# Nanobody substitutions against a MoaF-related protein

The surface covered by this nanobody combines strands bearing aromatic side chains with several neighbouring loops. It belongs to a MoaF-related domain-containing protein from Nocardia, and the sequence shown may be just one domain. All structures and binding outcomes here are computed estimates, and none has been measured.

Target sequence: MKRISTLVTATAVVALNLAGCSSATAGPETTPYGGHFIAKIDNGVVFDLRFTPDGKQLTYRYLAGGHGEETVDPVIAKVGGQTYLITWFEPKTGFTVSHVENYTDHKVDLTWSYTRPDGTHALDLHTATIETAE

Starting nanobody: QVQLQESGGGLVQAGGSLRLSCAASGTIISDRAVGWYRQAPGKERELVASIFFDVIKNYADSVKGRFTISRDNAKNTVYLQMNSLKPEDTAVYYCAVSEKPYSMSASDFGYWGQGTQVTVSS

A model of the two together, with the target as the first chain:
């Protein structure tokens, strides 16, 4: 009597649960697109920041340390995680502003670039806190 | 009619302090750049401090750390606190206000006061 050895290929159901684990990391992601934020600068300036859903426009409004508002055309780049580089020019004031907005740590590192009344150039470095407005 | 009235000048010994005031009428200064200029005899007028809004403040290197610009928007008035005064600070001090809201350009400083004399003796 011939014994038939059936080679059962063990299909290792290896660790397919890793794909399920990666899908479980999705919480609400904070992005600038359609975002509304309050930024509190280390010099006492407070801004209301509103981005259009397509990110083509930003309206900043002074809540403290200045007054008025302006709508500008920012450039936006994701630089990692929930961190974005956002740069715009302010036609009314002549400022160029760059923000590194870290929504995970609620931090902004920012620069103000402008021409002083004496014609010399200024580069001011600031930090801020940032929170979703509501 | 825009008018700027400087006050608070005078004679002071070296190391002393003075506070200059510039009261504006005929315009609102809260959205305008305001500067303090000085002119010593035989010298060109120089910008020593400027304020835009409440927090954008700039100083000449010769006065940085000794002078502080501020304003009271309710009184439509700008101040220059001058500490640790030196004989080299002797000059006529002028307040200037931008003709254009939101402009920091020096060419837009078109409203000027008549000046107040500051004399620092050694």
């Amino acid at each position: 009597m011939k014994r038939i050895s059936t080679l059962v290929t063990a299909t290792a159901v290896v660790a397919l649960n890793l794909a399920g684990c990666s899908s479980a990391t999705a919480g609400p992601e904070t992005t600038p697109y359609g975002g509304h934020f309050i930024a509190k600068i280390d010099n006492g300036v407070v801004f209301d920041l509103r981005f259009t859903p397509d990110g083509k426009q930003l309206t900043y409004r002074y809540l403290a340390g200045g007054h008025g508002e302006e709508t500008v055309d920012p450039v936006i780049a994701k630089v990692g995680g929930q961190t974005y580089l956002i740069t715009w020019f302010e036609p009314k004031t002549g400022f160029t502003v760059s923000h590194v907005e870290n929504y995970t740590d609620h931090k902004v590192d920012l620069t103000w670039s402008y021409t002083r009344p004496d014609g010399t150039h200024a580069l001011d470095l600031h930090t801020a806190t940032i929170e979703t407005a509501e | 009619q825009v008018q700027l009235q400087e006050s608070g000048g005078g004679l002071v010994q070296a190391g002393g302090s003075l506070r200059l005031s510039c009261a504006a009428s005929g315009t609102i200064i809260s959205d305008r750049a305001v500067g303090w200029y000085r002119q010593a005899p035989g010298k060109e007028r120089e910008l020593v401090a400027s304020i835009f809004f409440d927090v954008i403040k700039n100083y000449a290197d010769s006065v940085k750390g000794r002078f502080t610009i501020s304003r009271d928007n309710a009184k439509n008035t700008v101040y220059l606190q001058m500490n640790s005064l030196k004989p080299e600070d002797t000059a006529v001090y002028y307040c200037a206000v931008s003709e254009k809201p939101y402009s920091m350009s020096a060419s837009d400083f078109g409203y000027w006061g008549q000046g107040t004399q500051v004399t620092v003796s050694s």

Numbering runs sequentially along each chain, without an antibody scheme. Each trial alters the baseline, the best design so far, and is compared with it. CDR1, CDR2 and CDR3 are the binder's variable loops.

## Phenylalanine 53 to histidine, tyrosine 102 to glutamine

What follows from these substitutions in CDR2 and CDR3? Predicted affinity rises, and both enter the baseline. Phe53 only packs against target Tyr62, whereas histidine also hydrogen-bonds to it and lies along Gly66 and His67. Gln102 keeps tyrosine's contact with target Lys92. Both new residues hydrogen-bond to the target's His67 backbone, and binder Asn73 gains a bond to His67. Exposed backbone plausibly suits polar partners, though the credit cannot be divided.

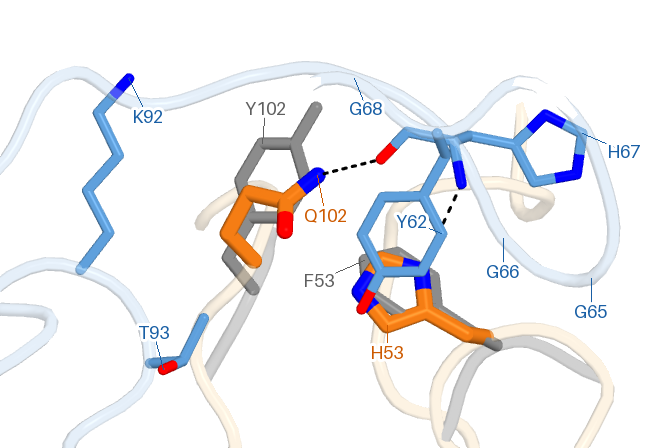
Phenylalanine 53 to histidine and tyrosine 102 to glutamine near target Tyr62, His67 and Lys92, with old side chains gray, new ones orange and target residues blue. Here and below, any dashes link polar atoms that lie close in one sampled model; the text counts only contacts that most of the models share.

## Isoleucine 56 to valine, phenylalanine 109 to tyrosine

How does this conservative pair fare? It comes out behind in the prediction. Ile56 in CDR2 touches target Phe95, Trp112 and Tyr114, but the shorter valine misses Trp112. In CDR3, tyrosine keeps little of Phe109's contact with target Pro117. Either loss of nonpolar packing could be responsible.

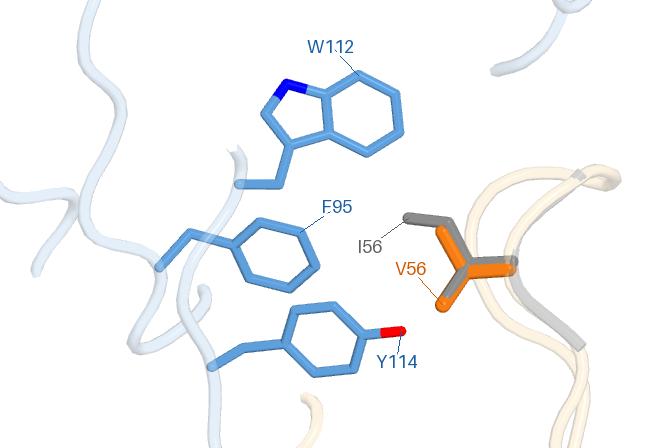
Isoleucine 56 to valine beside target Phe95, Trp112 and Tyr114.

## Serine 30 to glutamate, glutamine 102 to arginine

What do two new charges do? The predicted effect is strongly negative. Ser30 in CDR1 and Gln102 both contact target His67 in the baseline, but the variant cannot be placed reliably. Arginine might be repelled by target Lys92, although glutamate could also be at fault.

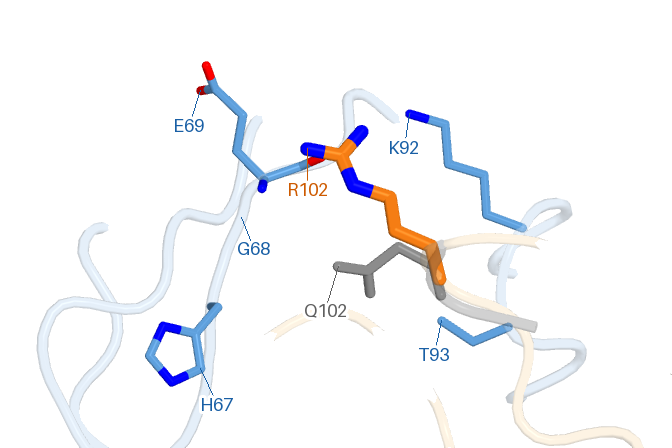
Glutamine 102 to arginine, overlaid on the earlier pose near target His67 and Lys92.

## Phenylalanine 52 to isoleucine

Can an aliphatic group replace this CDR2 ring? Predicted affinity falls sharply. Phe52 rests on target Thr93 and Phe95, while isoleucine finds no lasting contact. Binder Gln102 picks up Thr93, but His53 loses its backbone hydrogen bond, suggesting that the ring also positions its neighbour.

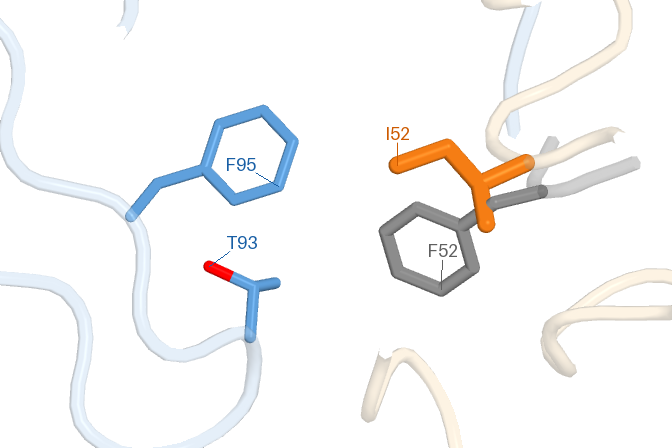
Phenylalanine 52 to isoleucine beside target Thr93 and Phe95.

## Serine 50 to tyrosine, histidine 53 to tyrosine

How do two tyrosines affect CDR2? The variant is inferior by the score. Tyr50 adds target Arg116 to serine's contact with Pro117, while Tyr53 keeps histidine's packing but not its bond to target Tyr62. Binder Asp31 gains contact with target His67, yet binder Asp54, Asn58 and Asn73 each lose a hydrogen bond. The added bulk may displace the loop.

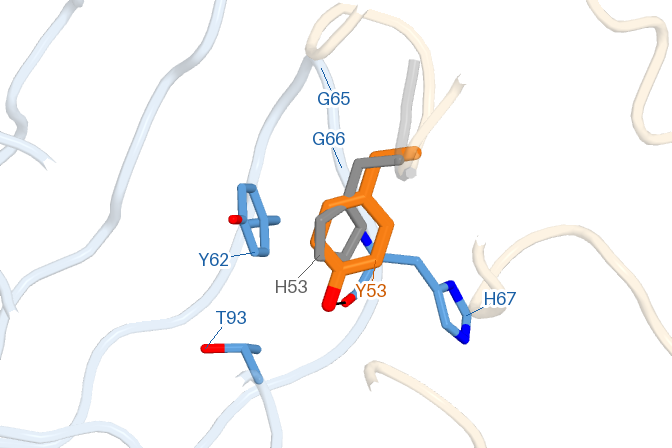
Histidine 53 to tyrosine near target Tyr62, Gly66 and His67.

## Isoleucine 56 to phenylalanine

What happens with a ring at this position? The substitution is predicted to be advantageous and is carried forward. Phe56 meets the same target residues as isoleucine, Phe95, Trp112 and Tyr114, and binder Asn58 gains a hydrogen bond to target Asp118. A broad ring probably fills this aromatic patch more fully.

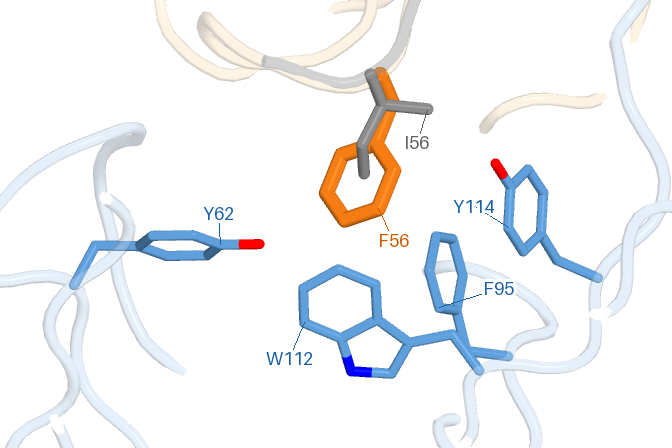
Isoleucine 56 to phenylalanine among target Tyr62, Phe95, Trp112 and Tyr114.

## Serine 103 to aspartate

How is an acid received here in CDR3? It is predicted to be severely damaging. Ser103 only grazes target Lys92, and although aspartate might seem to complement that lysine, no dependable pose emerges. The contacts do not explain why.

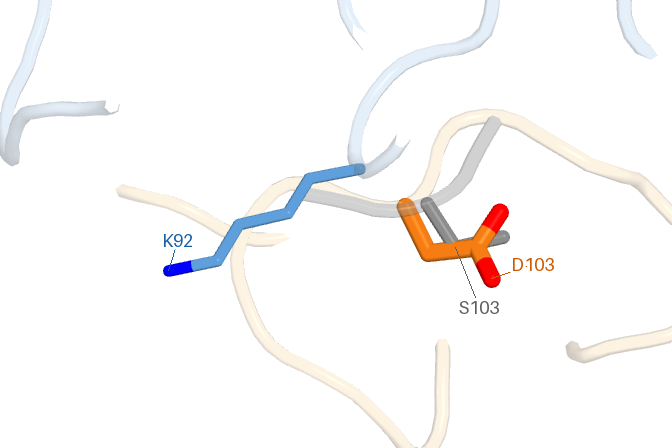
Serine 103 to aspartate near target Lys92.

## Histidine 53 to phenylalanine, aspartate 54 to isoleucine

What if both CDR2 neighbours become nonpolar? The design comes out far behind in the prediction. Phe53 packs as histidine does but lacks the bond to the target's His67 backbone. Ile54 loses aspartate's backbone-to-backbone bond with target Gly65, and binder Ser30, Ser50 and Phe56 also shed contacts. The lost bonds may help hold the loop in place.

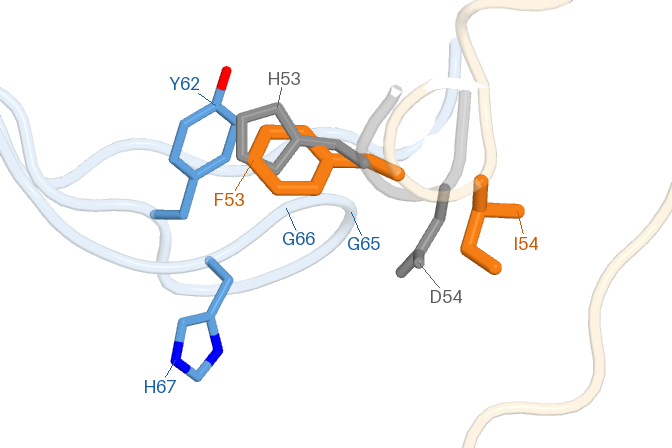
Histidine 53 to phenylalanine and aspartate 54 to isoleucine near target Gly65 and His67.

## Histidine 53 to lysine

How does a flexible amine compare with the ring? Predicted affinity falls. Lysine preserves the bond to the target's His67 backbone but no longer packs against that residue, and binder Ser50 leaves target Pro117. The hydrogen bond alone appears insufficient.

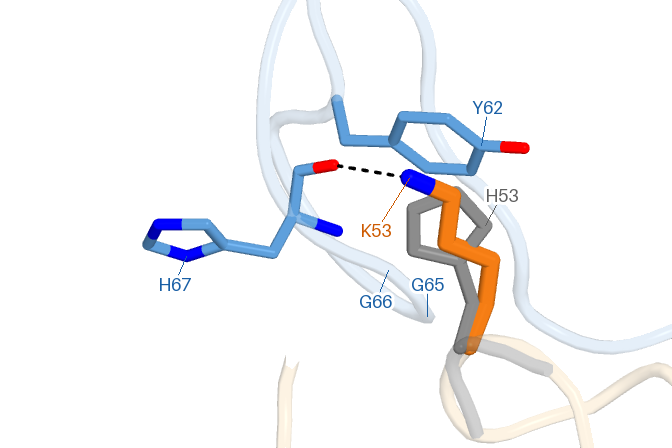
Histidine 53 to lysine beside target Tyr62, Gly66 and His67.

## Methionine 104 to valine

What comes of shortening this CDR3 side chain? The predicted effect is large and negative. Met104 spans target Phe95, Tyr114 and Pro117, while valine touches only Phe95. Hydrophobicity evidently needs to come with reach here.

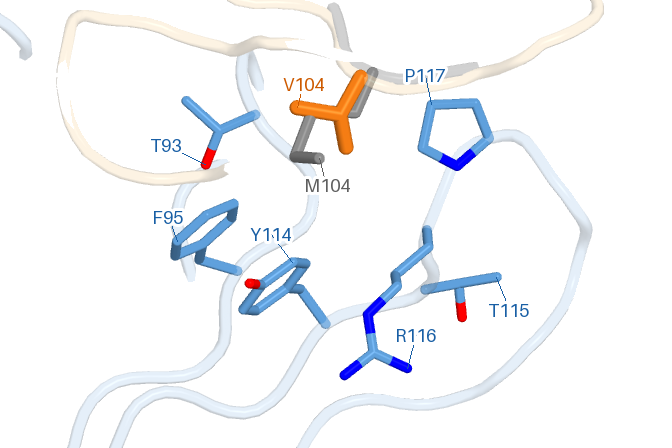
Methionine 104 to valine near target Phe95, Tyr114 and Pro117.

## Histidine 53 to asparagine, aspartate 54 to threonine

How do two small polar residues perform? They are far inferior by the score. Asn53 hydrogen-bonds to target Tyr62 and the His67 backbone but loses histidine's packing on His67. Thr54 bonds to the target's Gly65 backbone without aspartate's packing. Binder Phe52 and Met104 lose target Phe95 and Pro117 respectively, so poorer packing may outweigh the hydrogen bonds.

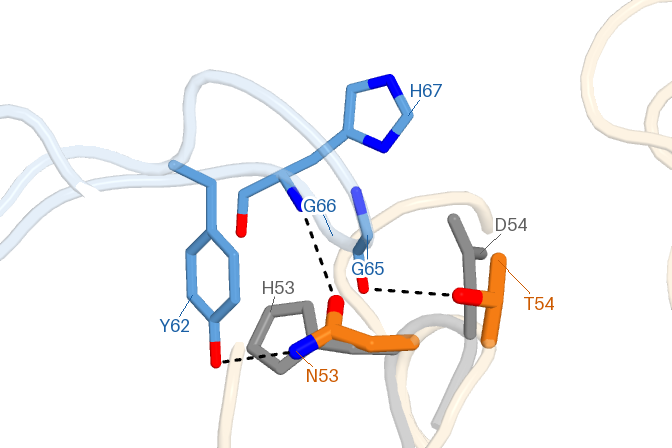
Histidine 53 to asparagine and aspartate 54 to threonine near target Tyr62, Gly65 and His67.

## Alanine 106 to phenylalanine

What does extra bulk do at this CDR3 position? The predicted effect is negative. Ala106 sits against target Pro117, which the larger ring only brushes. The space probably suits a methyl group better.

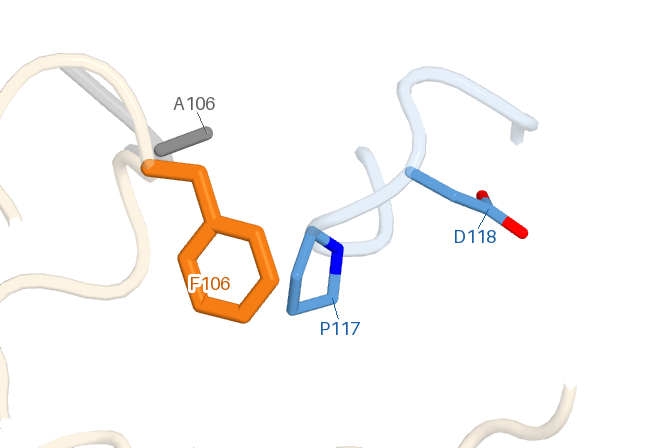
Alanine 106 to phenylalanine near target Pro117 and Asp118.

## Serine 30 to aspartate, aspartate 54 to glutamate

What results from adding one acid and lengthening another? The pair comes out ahead in the prediction and joins the baseline. Asp30 touches target His67 as serine does, and Glu54 retains aspartate's packing and backbone bond with target Gly65. The unchanged contacts neither explain the gain nor assign it to one substitution.

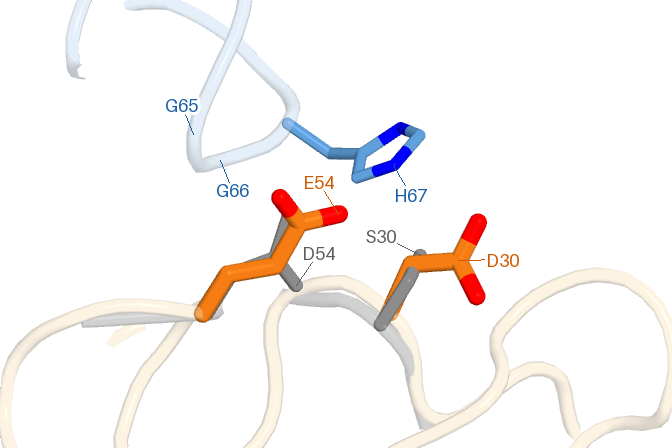
Serine 30 to aspartate and aspartate 54 to glutamate near target Gly65 and His67.

## Aspartate 30 to glutamine

How does a neutral amide compare in CDR1? Predicted affinity drops. Both side chains touch target His67, but binder Gln102 now loses target Thr93. Aspartate's charge or shorter length may suit the histidine better.

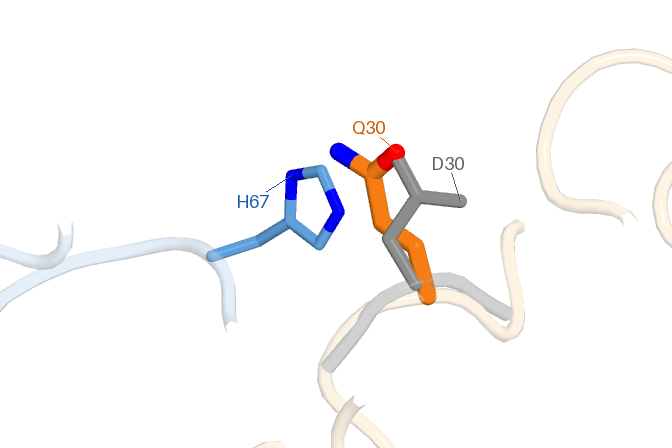
Aspartate 30 to glutamine beside target His67.

## Glutamine 102 to tyrosine

What does restoring the starting residue do? It is predicted to be damaging. In this baseline Gln102 packs against target Lys92 and Thr93, and tyrosine trades Thr93 for Gly68. Tested alone here, glutamine seems the better fit between these loops.

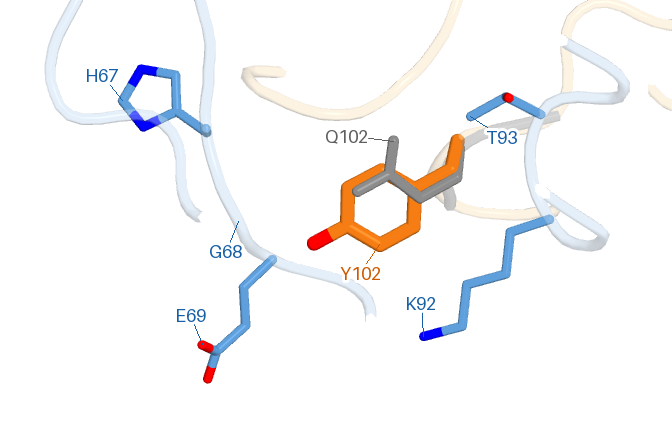
Glutamine 102 to tyrosine near target Gly68, Lys92 and Thr93.

## Phenylalanine 56 to glycine

What happens without this side chain? Predicted affinity falls steeply. Glycine offers nothing to replace the ring's packing on target Phe95, Trp112 and Tyr114, and the binder has no reliable placement. This suggests that the ring anchors the interface, though added loop flexibility could contribute.

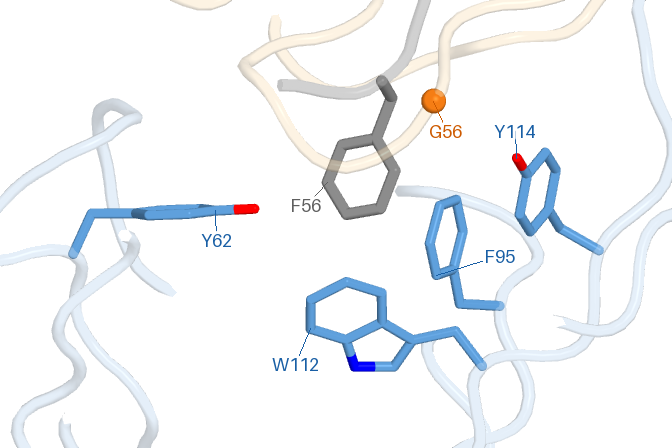
Phenylalanine 56 to glycine near target Phe95, Trp112 and Tyr114.

## Phenylalanine 52 to leucine, phenylalanine 56 to tyrosine

How do related side chains serve at these CDR2 positions? The variant trails far behind in the prediction. Leu52 loses target Phe95 and scarcely reaches Thr93. Tyr56 gains a hydrogen bond to target Tyr62 but leaves Tyr114, and binder Asn58 loses its bond to target Asp118. The leucine echoes the earlier isoleucine result, so tyrosine's own effect remains uncertain.

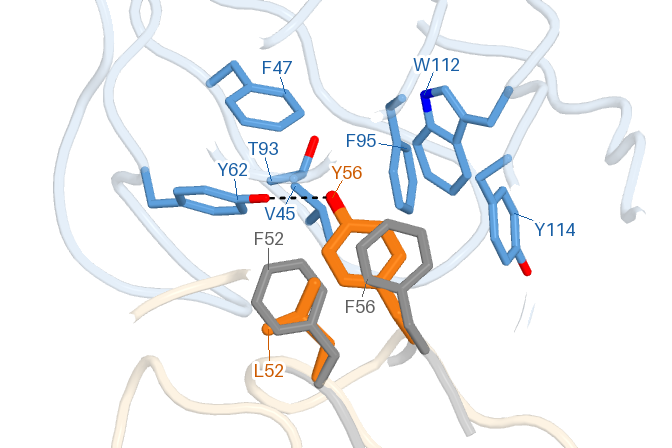
Phenylalanine 52 to leucine and phenylalanine 56 to tyrosine near target Tyr62, Thr93, Phe95 and Tyr114.

## Phenylalanine 56 to glycine, serine 103 to tyrosine

What if CDR2 loses a ring while CDR3 gains one? The predicted effect is heavily negative. Phe56's aromatic packing is removed, tyrosine replaces a serine that barely meets target Lys92, and no trustworthy pose results. Gly56 alone behaves similarly, so this shows only that Tyr103 does not rescue it.

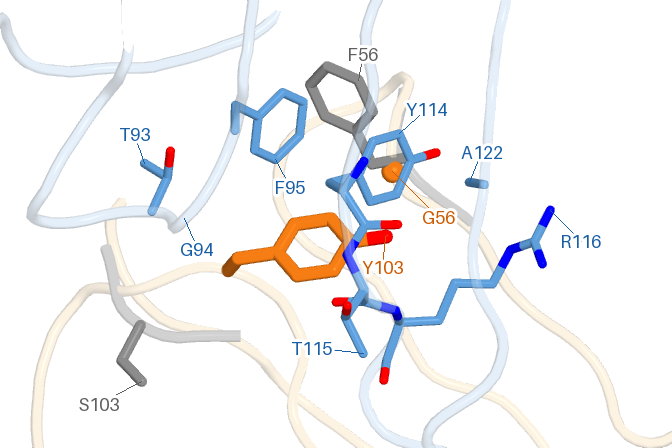
Phenylalanine 56 to glycine and serine 103 to tyrosine, overlaid on the earlier pose near target Phe95 and Tyr114.

## The resulting design and the target's preferences

The best design carries Asp30, His53, Glu54, Phe56 and Gln102. Its predicted binding is far better than the starting nanobody's, with moderate confidence in the modelled interface.

Final nanobody: QVQLQESGGGLVQAGGSLRLSCAASGTIIDDRAVGWYRQAPGKERELVASIFHEVFKNYADSVKGRFTISRDNAKNTVYLQMNSLKPEDTAVYYCAVSEKPQSMSASDFGYWGQGTQVTVSS

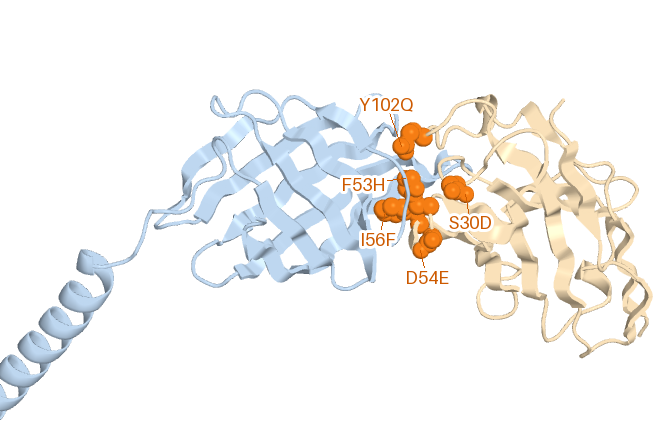
The final complex, with the target pale blue, the binder pale orange and side chains that differ from the start as orange spheres.

The predictions favor nonpolar coverage of the target's aromatic patch: binder Phe56 against Phe95, Trp112 and Tyr114, binder Phe52 against Thr93 and Phe95, and a long Met104 reaching from Phe95 to Pro117. Around target Pro117 they favor keeping the binder's small Ala106, alongside Phe109 and Asn58, which hydrogen-bonds to target Arg116 and Asp118.

Along the target's Gly65 to His67 loop, they favor binder His53, which both packs and hydrogen-bonds, together with the acidic pair Asp30 and Glu54. Glutamine at binder position 102 suits target Lys92 and Thr93. The substitutions to avoid, by these predictions, are those that shrink binder positions 52, 56 or 104, put a bulky ring at 106 or aspartate at 103, or gain a hydrogen bond at the expense of packing.